Engineer: The target is a bacterial Nudix hydrolase domain-containing protein: MGRREVVTVFLRHGGKILLLRRSARVGTYRGKWAGVSGYLEGEPLAQAWAELREETGLGPGDLDSLREGPPLDVDDARARLAWRVHPFLAEVKDPARIRLDWEHAEMRWVSPGEMPSLGTVPGLEEALRRVIGP

The starting nanobody, numbered sequentially like the target, is: QVQLVESGGGLVQAGASLRLSCAASGSIFSFGSSAMGWYRQAPGKQRELVAAIFSRRGRTNYADSVKGRFTISRDRAKNMVYLQMNSLKPEDTAVYYCNFERVRNGEVDESWGQGTQVTVSS

Predicted starting complex, target first:
């Protein structure tokens, strides 16, 4: 698979961003924090809604806004992976309505300023910057 | 882990057809953001993508060298992926590998089959 085109949706509530981390025993970026992501299979906005519905259970009534930022390319020569990320920011009304897939994902709400102190997947900070606004 | 087993390879003459099958199983197989596909590797060459099919809407992606001749399809209920190969050419000779790939939380999980040989004689 050449350059993988994905949507990443950041969930925000109360100024904090939801980060997700898989079990340390699996994944290309084991132990790294990430956003909600999935393959792009059509238009980016439609895919962002599909990711929100399937990964978090959230629908249009659960958000104050959903904003698309400019796409970015992320090349990771060490992992031999290349990405094109379409970033989105979802302002969540009630975080208690979020339902995550129960594959032992760890979640953490963090301030954007905390992200440099965390181990995140490549390009996650820049992707957030593209949607977090002025 | 997803386990993949290919079948359907063989020796055929140029212009013939073959259908490859890939059976998938495993405890982490997901409906979400995943793709299944076929790669091939000829002697002395790097492994290359042949075709992929994405999980949600069934979007397909084909190598230019096989467009119009090969068709990828999937039976989600049976966890099967198929590659219909028509108008085979000697250049299609390779070991064909089934691949499963899932993107979750910004990560890629991959599984590979053992491969099935396809040989196209002139």
């Amino acid at each position: 698979m050449g350059r993988r085109e994905v949507v990443t949706v950041f969930l925000r509530h109360g100024g904090k961003i939801l980060l997700l981390r898989r079990s340390a025993r699996v994944g290309t970026y084991r132990g790294k924090w990430a956003g909600v992501s999935g393959y792009l299979e059509g238009e980016p906005l439609a895919q962002a809604w599909a990711e929100l519905r399937e990964e978090t259970g959230l629908g249009p009534g659960d958000l104050d806004s959903l904003r698309e930022g400019p796409p970015l390319d992320v090349d990771d020569a060490r992992a031999r992976l290349a990405w094109r990320v379409h970033p989105f920011l979802a302002e969540v009304k009630d975080p208690a309505r979020i339902r995550l897939d129960w594959e032992h994902a760890e979640m953490r709400w963090v301030s954007p300023g905390e992200m440099p102190s965390l181990g995140t997947v490549p390009g996650l900070e820049e992707a957030l910057r593209r949607v977090i606004g002025p | 882990q997803v386990q993949l087993v290919e079948s359907g390879g063989g020796l055929v003459q140029a212009g013939a057809s073959l259908r490859l099958s890939c059976a998938a199983s495993g405890s982490i197989f997901s409906f979400g953001s995943s793709a299944m596909g076929w790669y091939r590797q000829a002697p002395g060459k790097q492994r290359e993508l042949v075709a992929a099919i994405f999980s949600r809407r069934g979007r397909t992606n084909y190598a230019d060298s096989v467009k119009g001749r090969f068709t990828i399809s999937r039976d989600r209920a049976k966890n099967m992926v198929y590659l219909q190969m028509n108008s085979l050419k000697p250049e299609d000779t390779a070991v064909y590998y089934c691949n499963f790939e899932r993107v979750r939380n910004g990560e890629v999980d991959e599984s590979w089959g053992q491969g099935t040989q396809v040989t196209v004689s002139s």

Analyst: All structures and binding outcomes here are computed, not measured.

Engineer: Is the nanobody variant with tyrosine in place of Ser33 and asparagine in place of Arg56 a downgrade?

Analyst: Yes, a predicted downgrade. Ser33 in CDR1 hydrogen-bonds to the target's Tyr39 backbone, and Arg56 in CDR2 salt-bridges to its helical Glu51 and Glu54. The variant cannot be placed reliably; added bulk or lost charge could be responsible.

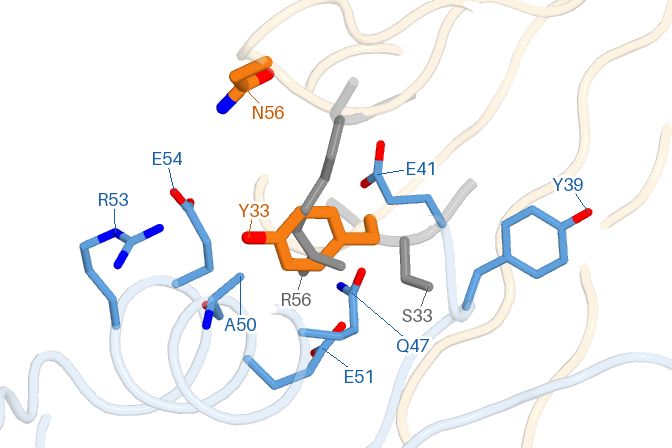
Tyrosine at 33 and asparagine at 56 near target Tyr39, Glu51 and Glu54, with old side chains gray, new ones orange and target residues blue. Only one of the repeated predictions is pictured each time, with dashes for its possible hydrogen bonds; only those that persist from model to model count as bonds in the text.

Engineer: Does threonine in place of Ser33, with asparagine in place of Phe54 and lysine in place of Arg59, raise, lower or preserve binding?

Analyst: It sharply lowers predicted binding, and the pose is uncertain. Phe54 in CDR2 rests against target Met1, Tyr39 and Glu41, which small, polar asparagine probably covers poorly, though any of the edits may contribute.

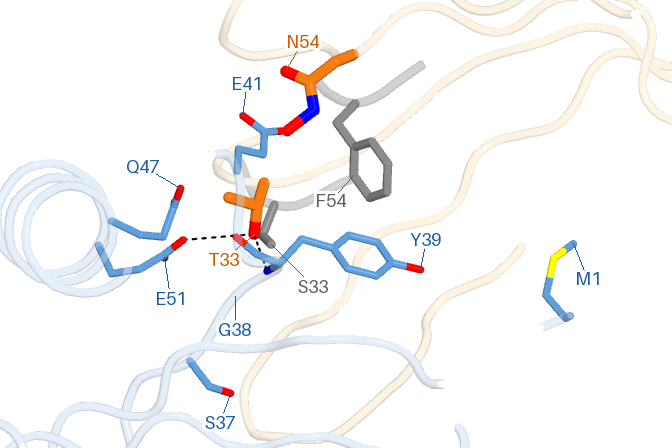
Threonine at 33 and asparagine at 54 near target Met1, Tyr39 and Glu41.

Engineer: What's the likely effect of isoleucine in place of Glu107, in CDR3?

Analyst: Likely no real change, so the start stays. The salt bridge to target Arg22 disappears, but isoleucine lies against Arg22, Gly27 and Thr28. The charge seems dispensable.

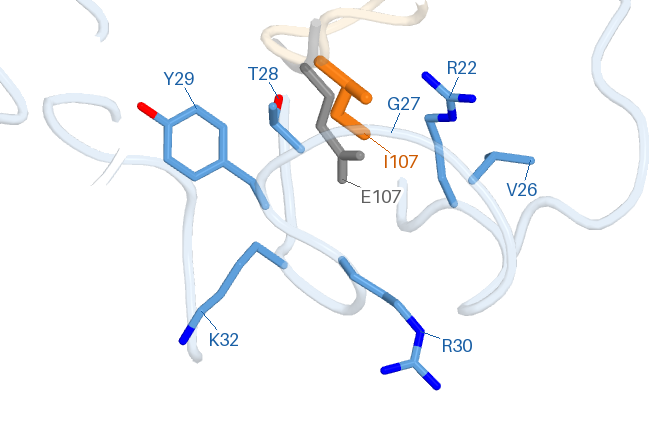
Isoleucine at 107 beside target Arg22, Gly27 and Thr28.

Engineer: Would proline in place of Ser34, with glutamine in place of Arg56, be preferred?

Analyst: No, the start is predicted to bind better, and the variant has no dependable pose. Ser34 only grazes target Tyr39, but proline may distort CDR1, while neutral glutamine cannot keep Arg56's salt bridges.

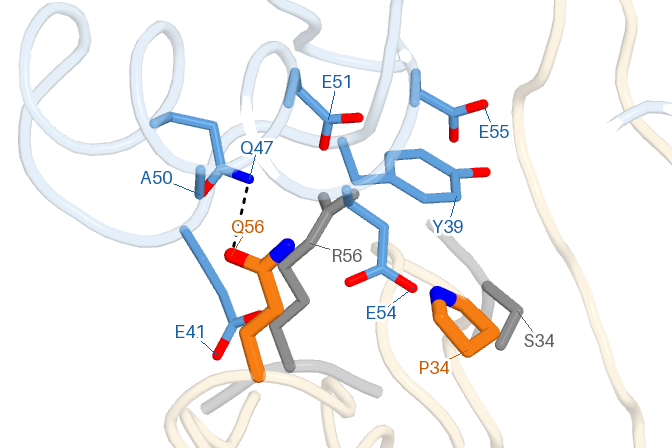
Proline at 34 and glutamine at 56 near target Tyr39, Glu51 and Glu54.

Engineer: Is isoleucine in place of Ala35, with threonine in place of Val103, a downgrade?

Analyst: No, a predicted upgrade, and it becomes the current lead. In CDR1, isoleucine settles against target Tyr39, which alanine hardly reaches. In CDR3, threonine keeps that contact, exchanging the target's Val6 and Trp83 for Gly38. Binder Arg56 also gains a salt bridge to target Glu55. Fuller coverage of the tyrosine ring may help, but neither edit is isolated.

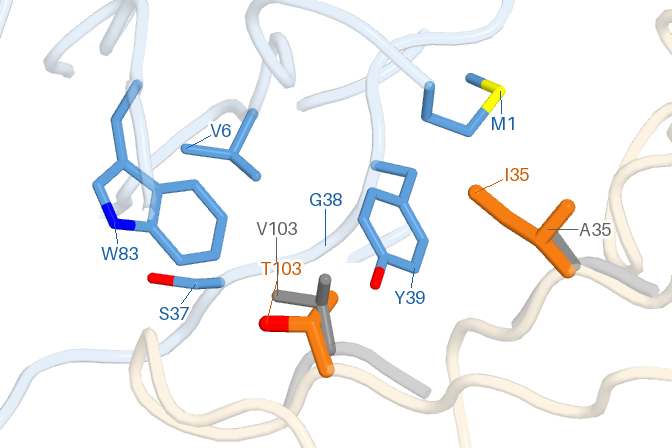
Isoleucine at 35 and threonine at 103 around target Gly38 and Tyr39.

Engineer: Which way does aspartate in place of Asn105 move binding?

Analyst: Predicted binding is preserved, so the current lead stays. This CDR3 residue leaves target Ala34 and Trp102 for Leu20 and a hydrogen bond to His104, apparently an even trade.

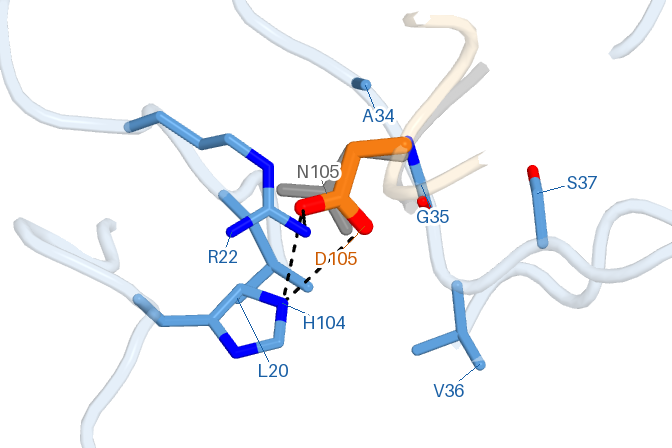
Aspartate at 105 near target Leu20, Ala34 and His104.

Engineer: What's the likely effect of asparagine in place of Ala52, in CDR2?

Analyst: Likely no real change, and it isn't kept. Neither side chain holds a lasting contact with the target. Binder Asp109 loses its salt bridge to target Arg22 without evident cost.

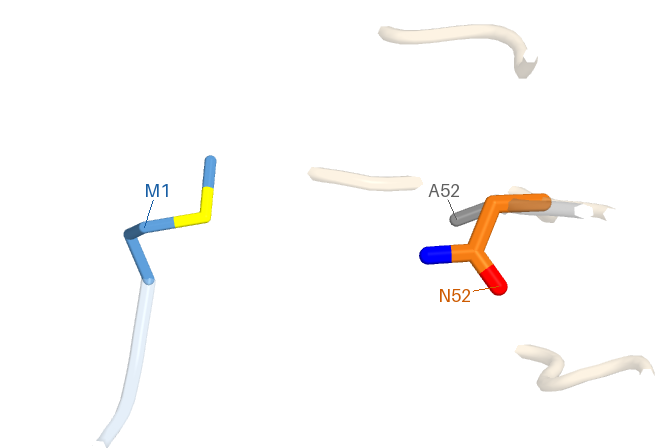
Asparagine at 52, shown with target Met1.

Engineer: Would lysine in place of Arg59, aspartate in place of Asn105 and lysine in place of Glu107 be preferred?

Analyst: No, neither this variant nor the current lead is predicted to bind better. Lys59 in CDR2 stays against target Glu41, and Asp105 against target Trp102. Lys107 gives up the salt bridge to target Arg22, again suggesting that pairing is optional.

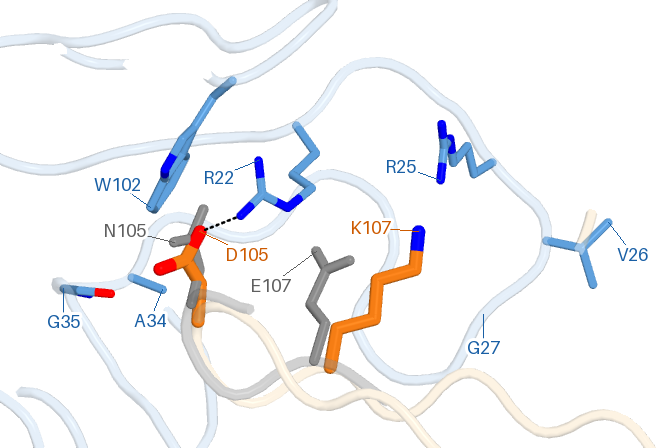
Aspartate at 105 and lysine at 107 near target Arg22 and Trp102.

Engineer: Is leucine in place of Phe54, with threonine in place of Val108, a downgrade?

Analyst: Yes, a large predicted downgrade, with no trustworthy pose. Leucine removes the aromatic ring beside target Tyr39, and threonine puts a hydroxyl where CDR3's valine meets target Trp83. Either could weaken nonpolar contact.

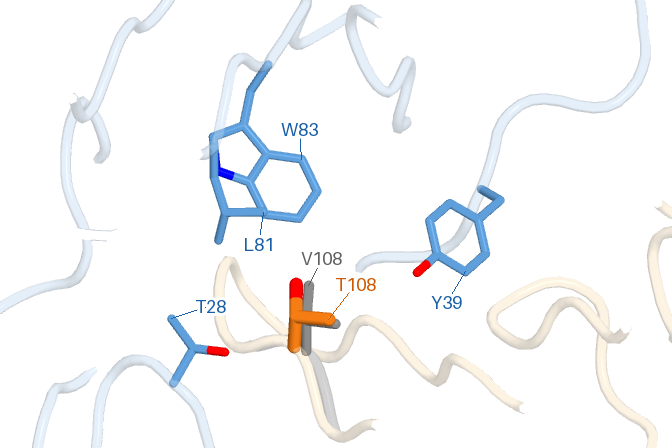
Threonine at 108, overlaid on the earlier design's pose, near target Thr28, Leu81 and Trp83.

Engineer: Do lysine in place of Arg59, valine in place of Thr103 and lysine in place of Glu107 raise, lower or preserve binding?

Analyst: They lower it in the prediction. Valine regains target Val6 and Trp83, but Lys59 loses touch with the target, Lys107 no longer pairs with its Arg22, and binder Arg56 loses target Glu55. Both lysines were tolerated alongside Asp105, so suspicion falls on valine, without proof.

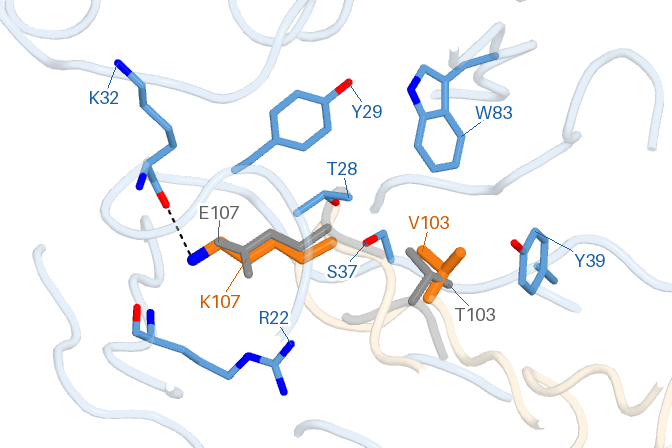
Valine at 103 and lysine at 107 near target Arg22, Tyr39 and Trp83.

Engineer: What's the likely effect of tryptophan in place of Ala52 and histidine in place of Arg56?

Analyst: Likely a large loss in binding, with the pose unresolved. Shorter, mostly neutral histidine is a poor substitute for arginine's salt bridges to target Glu51 and Glu55. Tryptophan might also crowd CDR2.

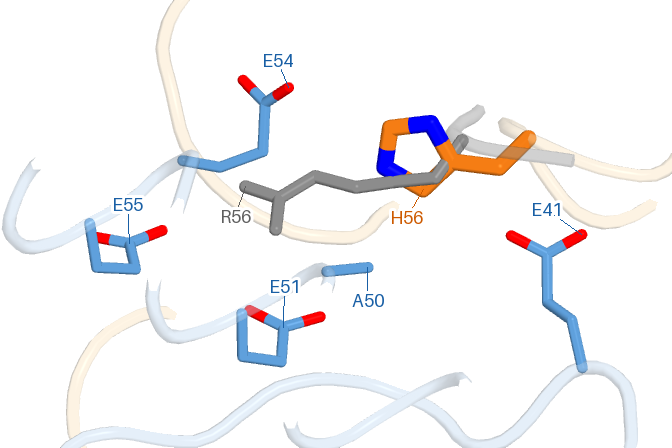
Histidine at 56 near target Glu51, Glu54 and Glu55.

Engineer: Would aspartate in place of Ser55, lysine in place of Arg102 and valine in place of Thr103 be preferred?

Analyst: No, the current lead is predicted to bind far better, and the variant's placement is unreliable. Aspartate may be repelled by target Glu41, which Ser55 brushes. Lysine retains the positive charge near target Arg22, and valine removes threonine's hydroxyl. Their effects cannot be separated.

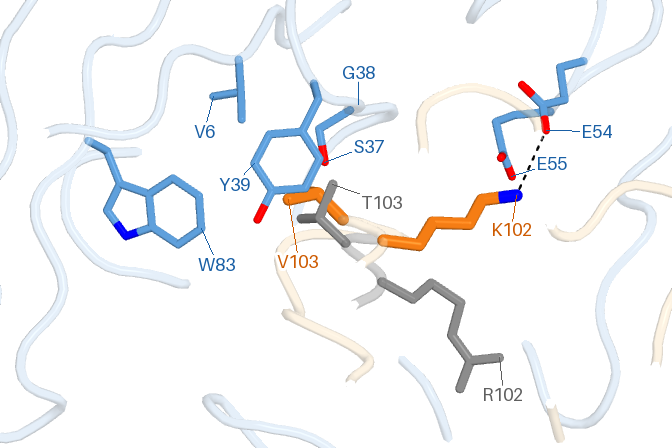
Lysine at 102 and valine at 103 near target Gly38, Tyr39 and Trp83.

Engineer: Is serine in place of Phe31, in CDR1, a downgrade?

Analyst: No, a predicted upgrade, and it becomes the current lead. Phenylalanine has no stable target contact, and serine only skims the target's Glu55, Asp101 and Trp102. The contacts don't explain the gain.

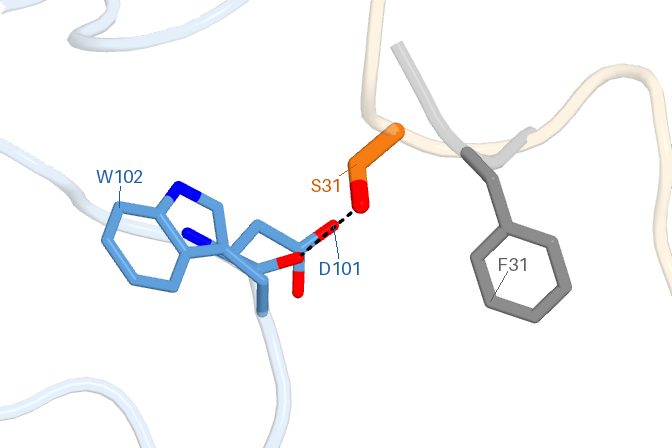
Serine at 31 near target Asp101 and Trp102.

Engineer: Which way do lysine in place of Arg56 and proline in place of Val108 move binding?

Analyst: They sharply lower predicted binding. Yet lysine salt-bridges to target Glu51, Glu54 and Glu55, and proline keeps the target's Thr28 and Trp83 while adding Tyr29 and Leu81. The contacts don't account for the loss, but keeping the charge at 56 is no guarantee.

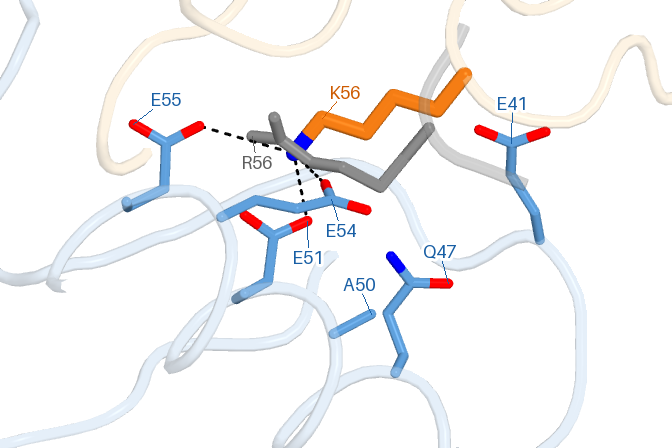
Lysine at 56 facing target Glu51, Glu54 and Glu55.

Engineer: What's the likely effect of lysine in place of Arg59, leucine in place of Glu107 and phenylalanine in place of Val108?

Analyst: Likely a gain in binding, and all are carried forward. Phenylalanine keeps valine's backbone hydrogen bond with target Thr28 and contact with Trp83, and also reaches Arg4 and Leu81. Leucine lies along target Arg22, Gly27 and Arg30, while lysine stays against target Glu41. The ring plausibly fills a largely nonpolar patch better, though it is never tried alone.

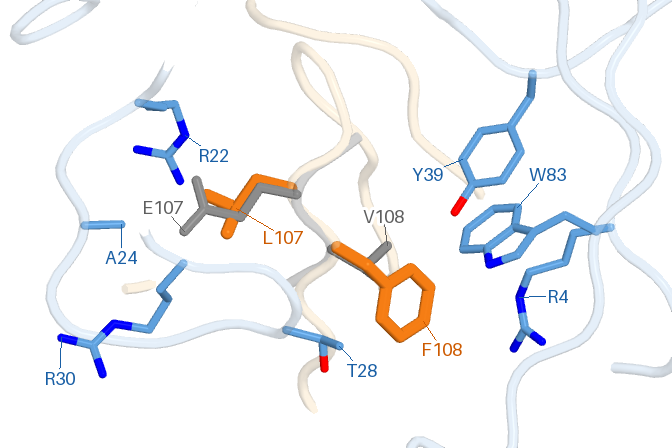
Leucine at 107 and phenylalanine at 108 among target Arg4, Arg22, Thr28 and Trp83.

Engineer: Would tryptophan in place of Phe54, glutamine in place of Asn105 and glutamate in place of Asp109 be preferred?

Analyst: Yes, it is predicted to bind better and becomes the current lead. Tryptophan keeps an aromatic face against target Tyr39 and Glu41. The longer glutamine retains target Leu20 and Trp102 and adds hydrogen bonds to Arg22 and Glu55, a possible source of the shared gain. Glu109 makes no lasting contact.

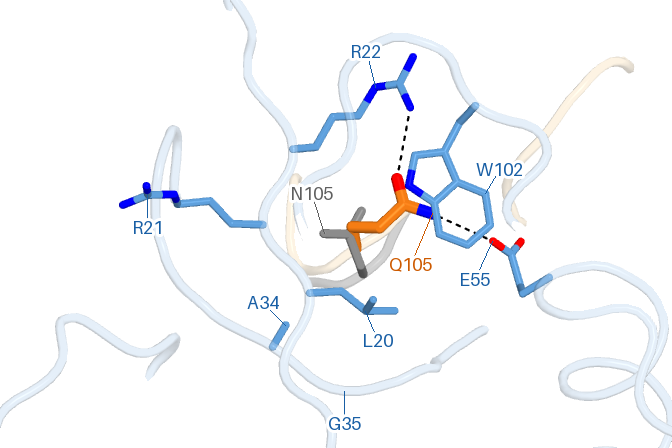
Glutamine at 105 among target Leu20, Arg22, Glu55 and Trp102.

Engineer: Which design is best overall?

Analyst: That last variant, predicted to bind far better than the start, with a confidently modelled interface. Its sequence is: QVQLVESGGGLVQAGASLRLSCAASGSIFSSGSSIMGWYRQAPGKQRELVAAIWSRRGKTNYADSVKGRFTISRDRAKNMVYLQMNSLKPEDTAVYYCNFERTRQGLFEESWGQGTQVTVSS

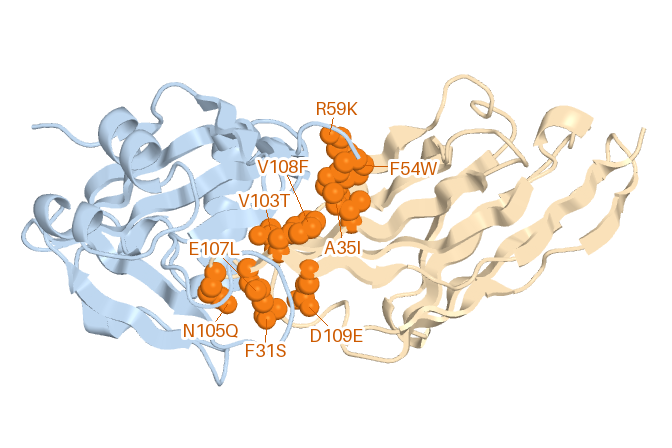
The final complex, target pale blue and binder pale orange, with side chains that differ from the start as orange spheres.

Engineer: What does this target want from a binder?

Analyst: The predictions favor surrounding target Tyr39 with binder Ser33, Ile35, Thr103, a hydrogen-bonding Glu101 that also pairs with target Arg4, and an aromatic residue at 54. They favor Arg56 facing the target's acidic Glu51, Glu54 and Glu55, with the CDR2 backbone bonding to its Glu41. In CDR3, they favor phenylalanine at 108 against target Leu81 and Trp83, and glutamine at 105 reaching target Arg22 and Glu55; position 107 accepts a nonpolar side chain. Serine is preferred to phenylalanine at 31.

They argue against replacing Arg56 or Ser33, losing the ring at 54, returning to valine at 103, or putting threonine or proline at 108. Each warning comes from combined edits, so individual blame remains uncertain.